Q: What is the target?

A: It is a VOC domain-containing protein, possibly a single domain of it. The binder is a nanobody.

Q: The target sequence is MIKFAYTILYVQNVTKTVDFYEKAFGFTRKFIAPGNDYAELLVGETTLSFAAVALAKTNLKNGFIESNLEDKPFGIEIGFTTDNVIETIATAEKAGALIVENPKTKPWGQTVAYLRDPDGFLIEICTPMN

The starting nanobody is EVQLVESGGGLVQPGGSLRLSCAASGRTSSIEVMAWFRQAPGQEREFVAGILLHVYIFLYADSVRGRFTNSRDNSKNTLYLQMNSLRAEDTAVYYCAALVDLVIVDLNSPSEYDYWGQGTLVTVSS

The two are predicted to dock like this:
């Protein structure tokens, strides 16, 4: 049986990225591995994790494009829901996020905003669907 | 309900090599981390190397990175530690440890690990 087990973001400094997600969104780390090359966040039923670019390169001989804020975000997004989008994006900006799209109420009633984390990954912050 | 048995310790000269084995038995499907710790006389146990089994990522302490290499035989539930370029400061009892609940833990801390082997002595001296 196939399960969606985890998403791994490749980042330059795992410890700094974990610190960002803890400060911005209040997540708790599950662990940072010895050597600081891999970490997992406690984010619910699936796993959001981070691997150092150097570690990821040991597994991928043909490499990959590294995320950064100087380039456009990859065509993926990480979505988090909250009852208070305005407060959440303000906290995330203070922690180091870049606001890409300010909160807007969509025709279906959801409030949605978009951020980039300090590694350049695209994050959607939105209200839950009722 | 997990048993860990180390082997492969011994006396070796500086610059030499040694290969340690840790065989796991019992409820091995519940193990999420297998790790090597070491303890020199008068010191606390310290993390050396290990594997995160759910993502198959090998971990190394900075003091051994580049000299020690983990590998694993999944069919035998055995973790291997290849130790090259051994130094006098690598002299210690090496312990295998296993952890079954990888949530909100400090993997460098021996107190986080649920199961331990009896240890195998590695002596590096000329």
């Amino acid at each position: 049986m196939i399960k969606f087990a985890y998403t791994i973001l490749y980042v330059q400094n795992v410890t700094k990225t974990v610190d960002f997600y803890e400060k911005a969104f209040g997540f708790t780390r599950k662990f940072i591995a010895p050597g600081n090359d891999y970490a997992e966040l406690l984010v619910g039923e699936t796993t959001l994790s981070f691997a150092a670019v150097a570690l990821a390169k040991t597994n991928l001989k043909n490499g990959f494009i590294e995320s950064n804020l100087e380039d456009k975000p990859f065509g993926i997004e990480i979505g988090f829901t909250t009852d208070n989008v305005i407060e959440t994006i303000a906290t995330a900006e203070k922690a180091g996020a870049l606001i890409v799209e300010n909160p807007k109420t969509k025709p279906w009633g959801q409030t949605v905003a978009y951020l980039r984390d300090p590694d350049g990954f695209l994050i959607e912050i939105c209200t839950p669907m009722n | 309900e997990v048993q860990l048995v180390e082997s492969g310790g011994g006396l070796v000269q500086p610059g030499g090599s040694l290969r340690l084995s840790c065989a796991a038995s019992g409820r091995t499907s519940s193990i999420e981390v297998m790790a090597w710790f070491r303890q020199a006389p008068g010191q606390e146990r310290e993390f050396v190397a290990g594997i995160l089994l759910h993502v198959y990522i090998f971990l190394y302490a900075d003091s051994v990175r580049g000299r020690f290499t983990n590998s694993r035989d999944n069919s035998k539930n055995t973790l291997y530690l290849q130790m090259n370029s051994l130094r006098a400061e690598d002299t210690a009892v090496y312990y295998c440890a296993a952890l079954v609940d990888l949530v909100i833990v400090d993997l460098n801390s021996p107190s986080e690990y649920d199961y331990w082997g009896q240890g195998t002595l590695v002596t590096v001296s000329s």

Where do they meet?

A: The site includes the target's strand residues Tyr6, Phe31, Tyr38 and Glu40, a loop around Pro34, and a helical stretch from Leu55 to Asn59. The nanobody reaches it mainly with CDR2 and CDR3. Numbering is sequential along each chain, without an antibody scheme. All structures and binding outcomes here are computed, and none comes from an experiment.

Q: What does I57Y do in CDR2?

A: The modelled interaction gets stronger, and this mutant becomes the working design. Ile57 touches the target's Tyr38 and Leu55. Tyrosine keeps both and extends to Ala51, Ala56 and Asn59, while the binder's Tyr56 gains a backbone hydrogen bond to Asn59. The larger ring probably fills space between strand and helix.

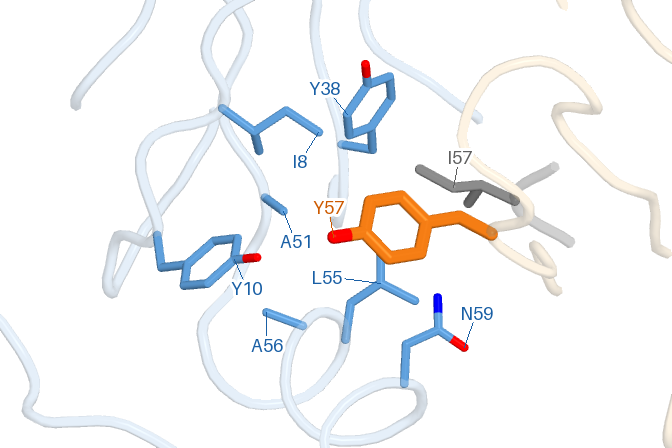
I57Y, with the old side chain gray, the new one orange, and target residues including Tyr38, Leu55 and Asn59 blue. Dashes in these pictures mark polar contacts in a single prediction; the discussion ignores those that don't recur across predictions.

Q: And L52Q, in the same loop?

A: It is predicted to bind more weakly. Leu52 rests against the target's Phe31 and Tyr38. Glutamine loses Phe31 and hydrogen bonds to Tyr6 and Glu40, while the binder's His54 loses its own bonds to that pair. The new bonds seem a poor trade for hydrophobic packing.

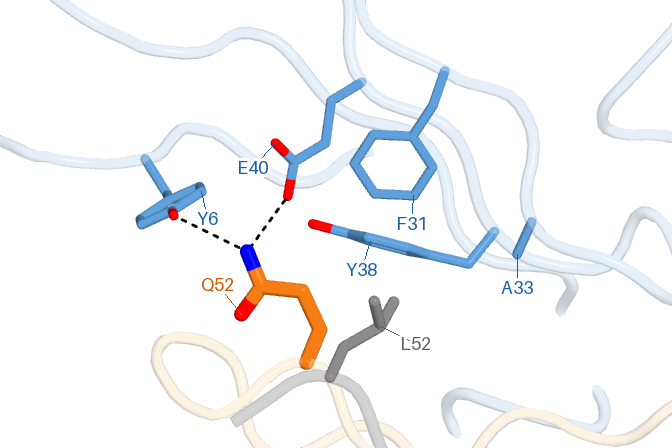
L52Q beside the target's Tyr6, Phe31, Tyr38 and Glu40.

Q: How does F58N fare?

A: It is computed to be unfavorable. Either side chain at this CDR2 position only grazes the target's Leu55, so the contacts do not explain the result.

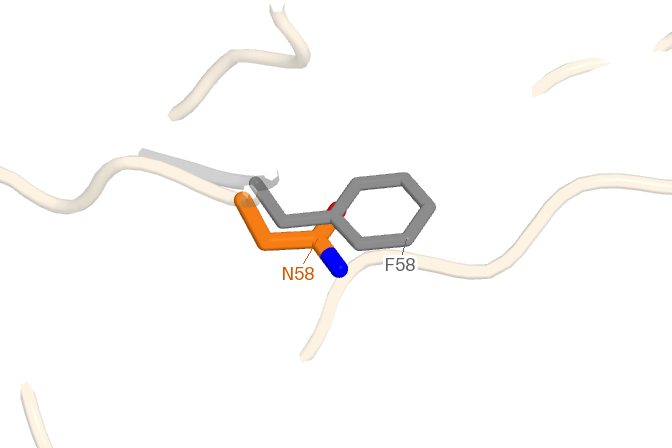
F58N, with no target residue near enough to be drawn.

Q: What about L52N?

A: The modelled interaction gets much weaker. No reliable bound arrangement emerges, so the new contacts cannot be described. A short, polar side chain is probably a poor substitute for leucine against the target's Phe31 and Tyr38.

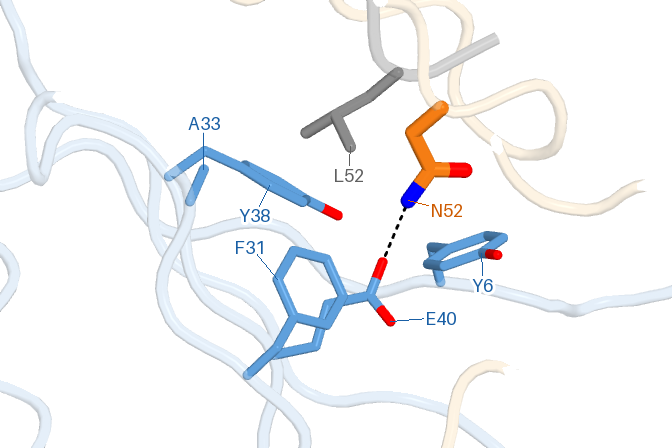
L52N near the target's Phe31 and Tyr38.

Q: What happens with V55Q in CDR2?

A: It is predicted to be damaging. Glutamine keeps valine's packing against the target's Tyr6 and Tyr38, and adds hydrogen bonds to Tyr38, Glu40 and, through backbone, Asn59. But the binder's His54 again loses its bonds to Tyr6 and Glu40, which may outweigh the additions.

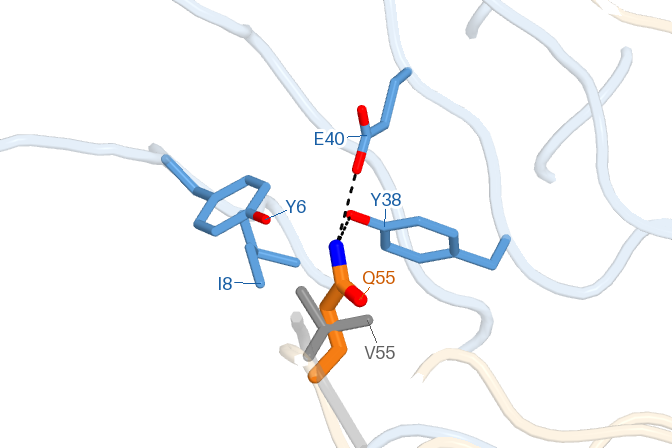
V55Q with the target's Tyr6, Tyr38 and Glu40.

Q: And L59I, further along CDR2?

A: This mutant is predicted to bind more tightly and replaces the working design. Leucine and isoleucine both lie against the target's Ala33, so the contacts give no clear reason for the gain.

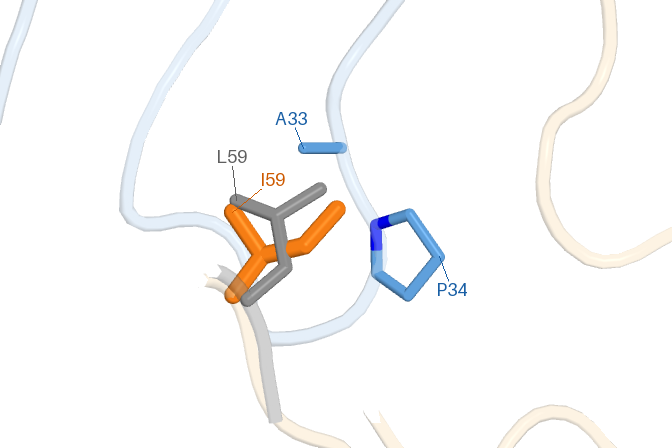
L59I next to the target's Ala33 and Pro34.

Q: What does the reversal Y57I do?

A: The modelled interaction gets weaker. Isoleucine holds the target's Tyr38 and Leu55 but gives up Ala51, Ala56 and Asn59, and the binder's Tyr56 loses its bond to Asn59. Gains elsewhere, including a backbone bond from the binder's Ile104 to the target's Lys30, apparently do not compensate.

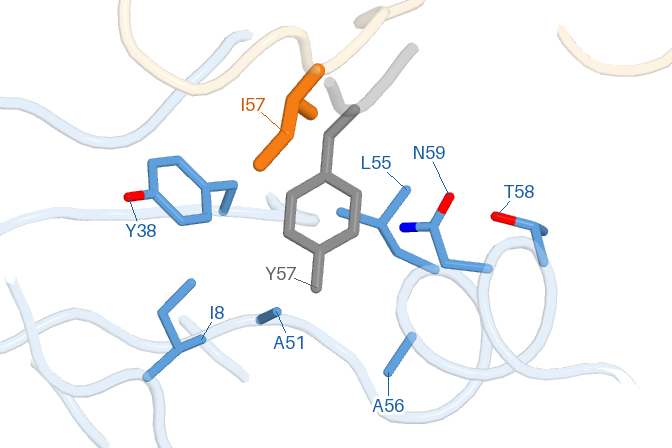
Y57I among the target's Tyr38, Ala51, Leu55, Ala56 and Asn59.

Q: What about L107G in CDR3?

A: It is predicted to be advantageous, and joins I57Y and L59I in the working design. Leu107 lies against the target's Phe31 and Pro34. Glycine gives that up and forms a backbone-to-backbone hydrogen bond with Ile32.

Elsewhere, the binder's Val33, Phe47 and Leu52 gain contact with the target's Phe31, Gly35 and Ala33, respectively. The binder's Ile59 leaves Ala33, and its Arg65 loses a bond to the Gly35 backbone. Removing the side chain plausibly lets the two surfaces settle closer.

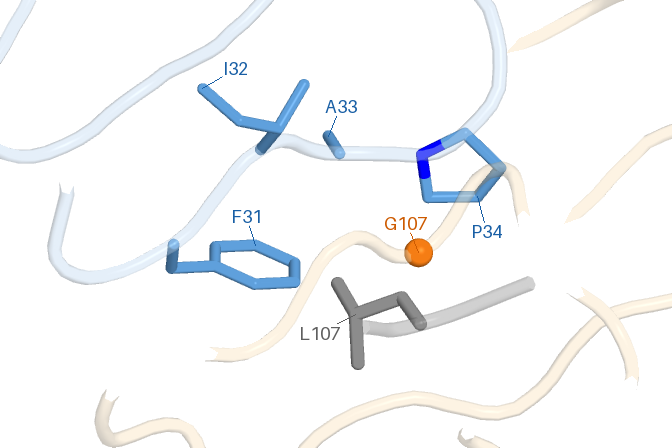
L107G alongside the target's Phe31, Ile32, Ala33 and Pro34.

Q: How does Y57D compare with that design?

A: It is computed to be unfavorable. Aspartate touches the target's Leu55 and hydrogen bonds to Asn59, but loses Tyr38, Ala51 and Ala56. The binder's His54 and Tyr56 also lose their backbone bonds to the target's Tyr6 and Asn59. A small charged group probably cannot cover this largely nonpolar patch.

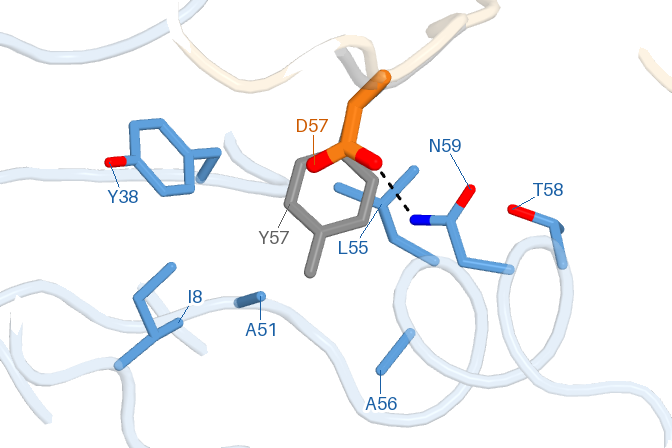
Y57D near the target's Tyr38, Leu55 and Asn59.

Q: And the neutral version, Y57N?

A: Predicted binding is far weaker. Asparagine makes only a hydrogen bond to the target's Asn59, with none of the ring's packing, and the same two backbone bonds disappear. This suggests that aspartate's charge is not the whole problem.

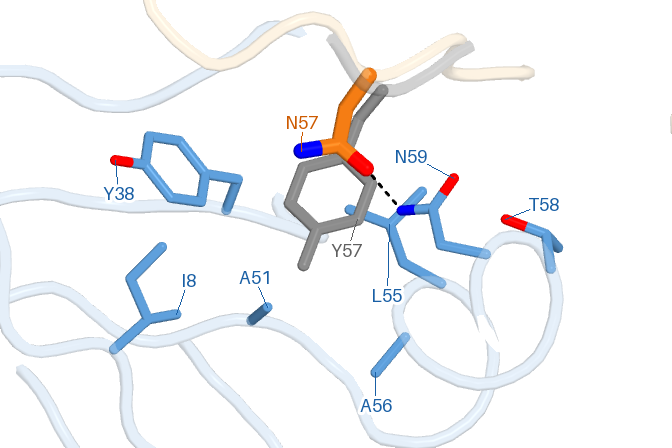
Y57N near the target's Tyr38, Leu55 and Asn59.

Q: What does V33A do in CDR1?

A: It is predicted to be severely damaging. The binder's Val33 leans on the target's Phe31, whereas alanine makes no lasting contact. Trimming two methyl groups likely leaves a gap beside the ring.

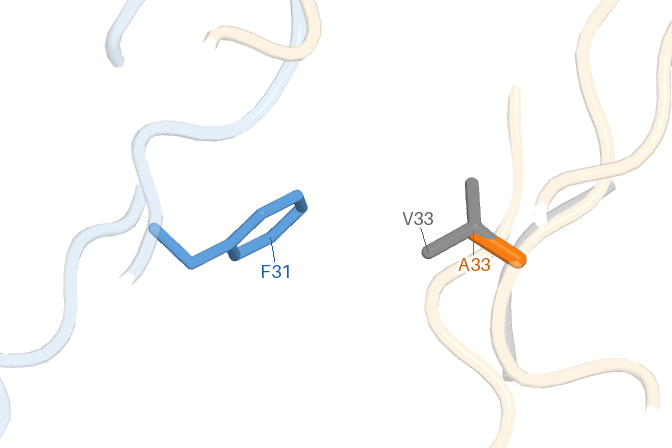
V33A opposite the target's Phe31.

Q: What about Y57K?

A: The modelled interaction gets much weaker. Of tyrosine's partners on the target, lysine retains only Leu55, and the binder's His54 and Tyr56 again lose their backbone bonds. A long, flexible, charged chain seems unable to stand in for a broad ring.

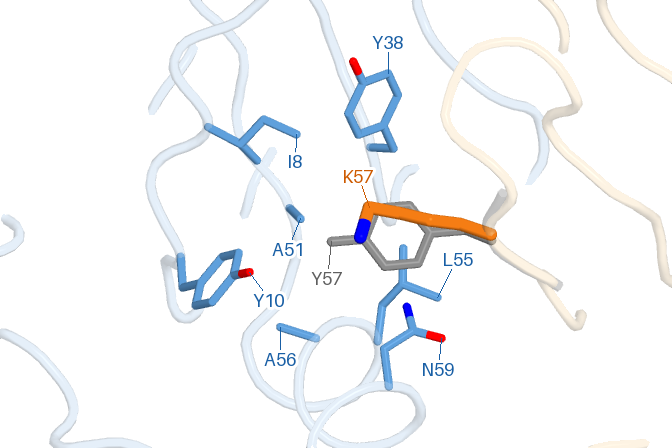
Y57K among the target's Tyr38, Ala51, Leu55 and Asn59.

Q: And V105I in CDR3?

A: It is predicted to be tolerated, with essentially no change, so the working design keeps valine. Both residues touch the target's Phe31 and pair with the backbone of Lys30 and Ile32. Both are branched side chains that suit a strand-like shape, which may explain the similarity.

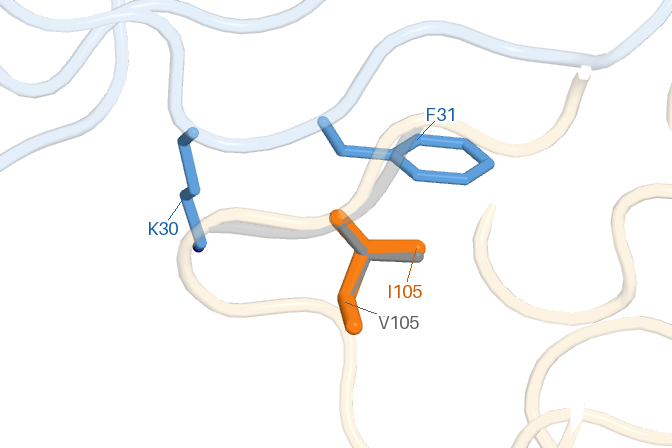
V105I beside the target's Lys30 and Phe31.

Q: How does Y57I fare now that Gly107 is present?

A: This mutant is predicted to bind much more weakly. Isoleucine again reaches only the target's Tyr38 and Leu55. The binder's Tyr56 loses its bond to Asn59, and this time its His54 also loses the backbone bond to Tyr6. Hydrophobic character without the ring's reach appears insufficient.

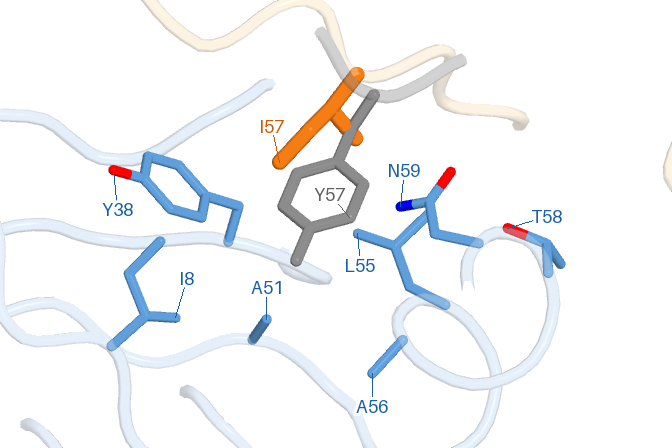
Y57I in the Gly107 design, with the target's Tyr38, Leu55 and Asn59.

Q: And L52Q in this background?

A: It is computed to be highly unfavorable. Leu52 now touches the target's Phe31, Ala33 and Tyr38. Glutamine keeps the two rings but loses Ala33 and makes no hydrogen bond to the target. The binder's Phe47 also leaves Gly35, and its His54 trades the backbone bond to Tyr6 for simple contact. A polar amide again seems ill suited to these nonpolar neighbors.

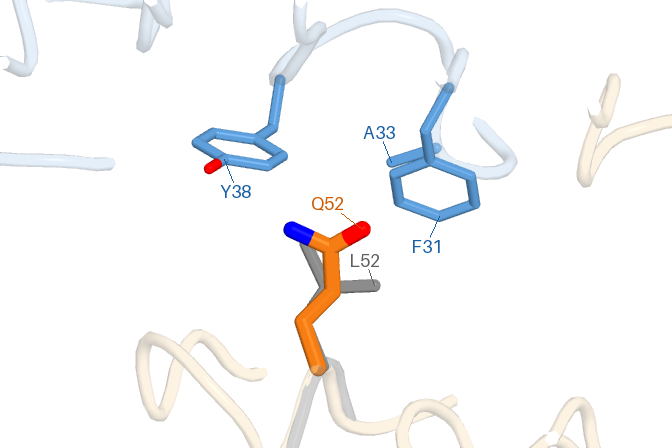
L52Q with the target's Phe31, Ala33 and Tyr38.

Q: What happens with N108Y in CDR3?

A: The modelled interaction weakens sharply. Asn108 touches the target's Pro34 and hydrogen bonds to the Gly35 backbone and to Asn36. Tyrosine keeps the first two contacts but loses Asn36, and the binder's Phe47 loses Gly35. The ring may be too bulky for this loop.

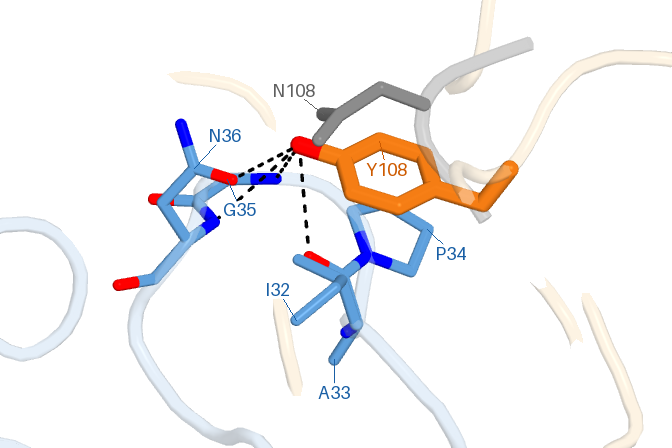
N108Y at the target loop containing Pro34, Gly35 and Asn36.

Q: And L102Q, also in CDR3?

A: It is predicted to be very damaging. Leu102 sits against the target's Phe31, while glutamine finds no consistent partner. The likely cost is lost hydrophobic cover on that ring.

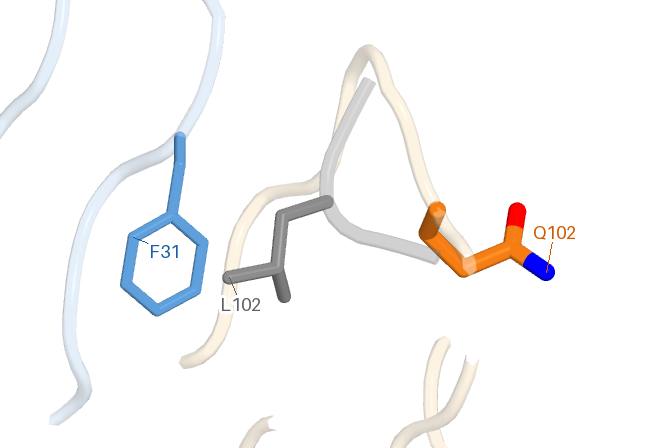
L102Q facing the target's Phe31.

Q: Which design comes out best overall?

A: The one carrying I57Y/L59I/L107G, which is predicted to bind far more tightly than the start, with a confidently modelled interface.

Its sequence is EVQLVESGGGLVQPGGSLRLSCAASGRTSSIEVMAWFRQAPGQEREFVAGILLHVYYFIYADSVRGRFTNSRDNSKNTLYLQMNSLRAEDTAVYYCAALVDLVIVDGNSPSEYDYWGQGTLVTVSS

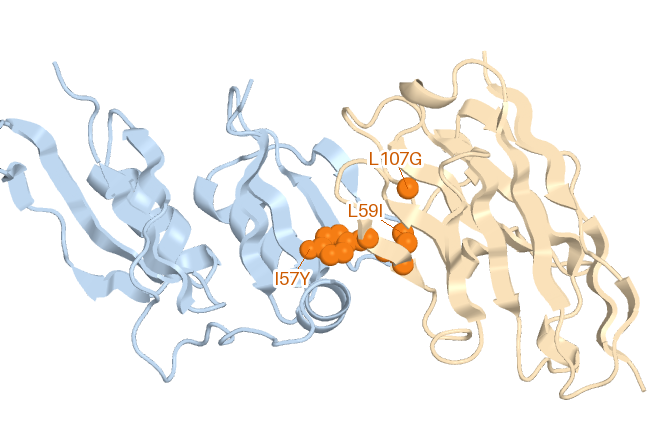
The whole final complex, with the target pale blue, the binder pale orange, and side chains changed from the start as orange spheres.

Q: What does this target want from a binder?

A: The predictions favor hydrophobic cover for the target's Phe31, supplied by the binder's Val33, Leu52, Leu102 and valine or isoleucine at 105. At binder position 57 they favor tyrosine, spanning the target's Tyr38 and the helix, over every alternative tried. They also prefer Val55, Phe58 and Ile59 in CDR2, though the last two preferences are unexplained.

In CDR3, they favor backbone pairing with the target's Lys30 and Ile32, glycine at 107, and a compact Asn108 bonding to the target's loop. They disfavor polar replacements at binder positions 52, 55, 57 and 102, a smaller side chain at 33, and tyrosine at 108. New hydrogen bonds are not expected to help when they cost packing or displace the binder's His54 from its bonds to the target's Tyr6 and Glu40.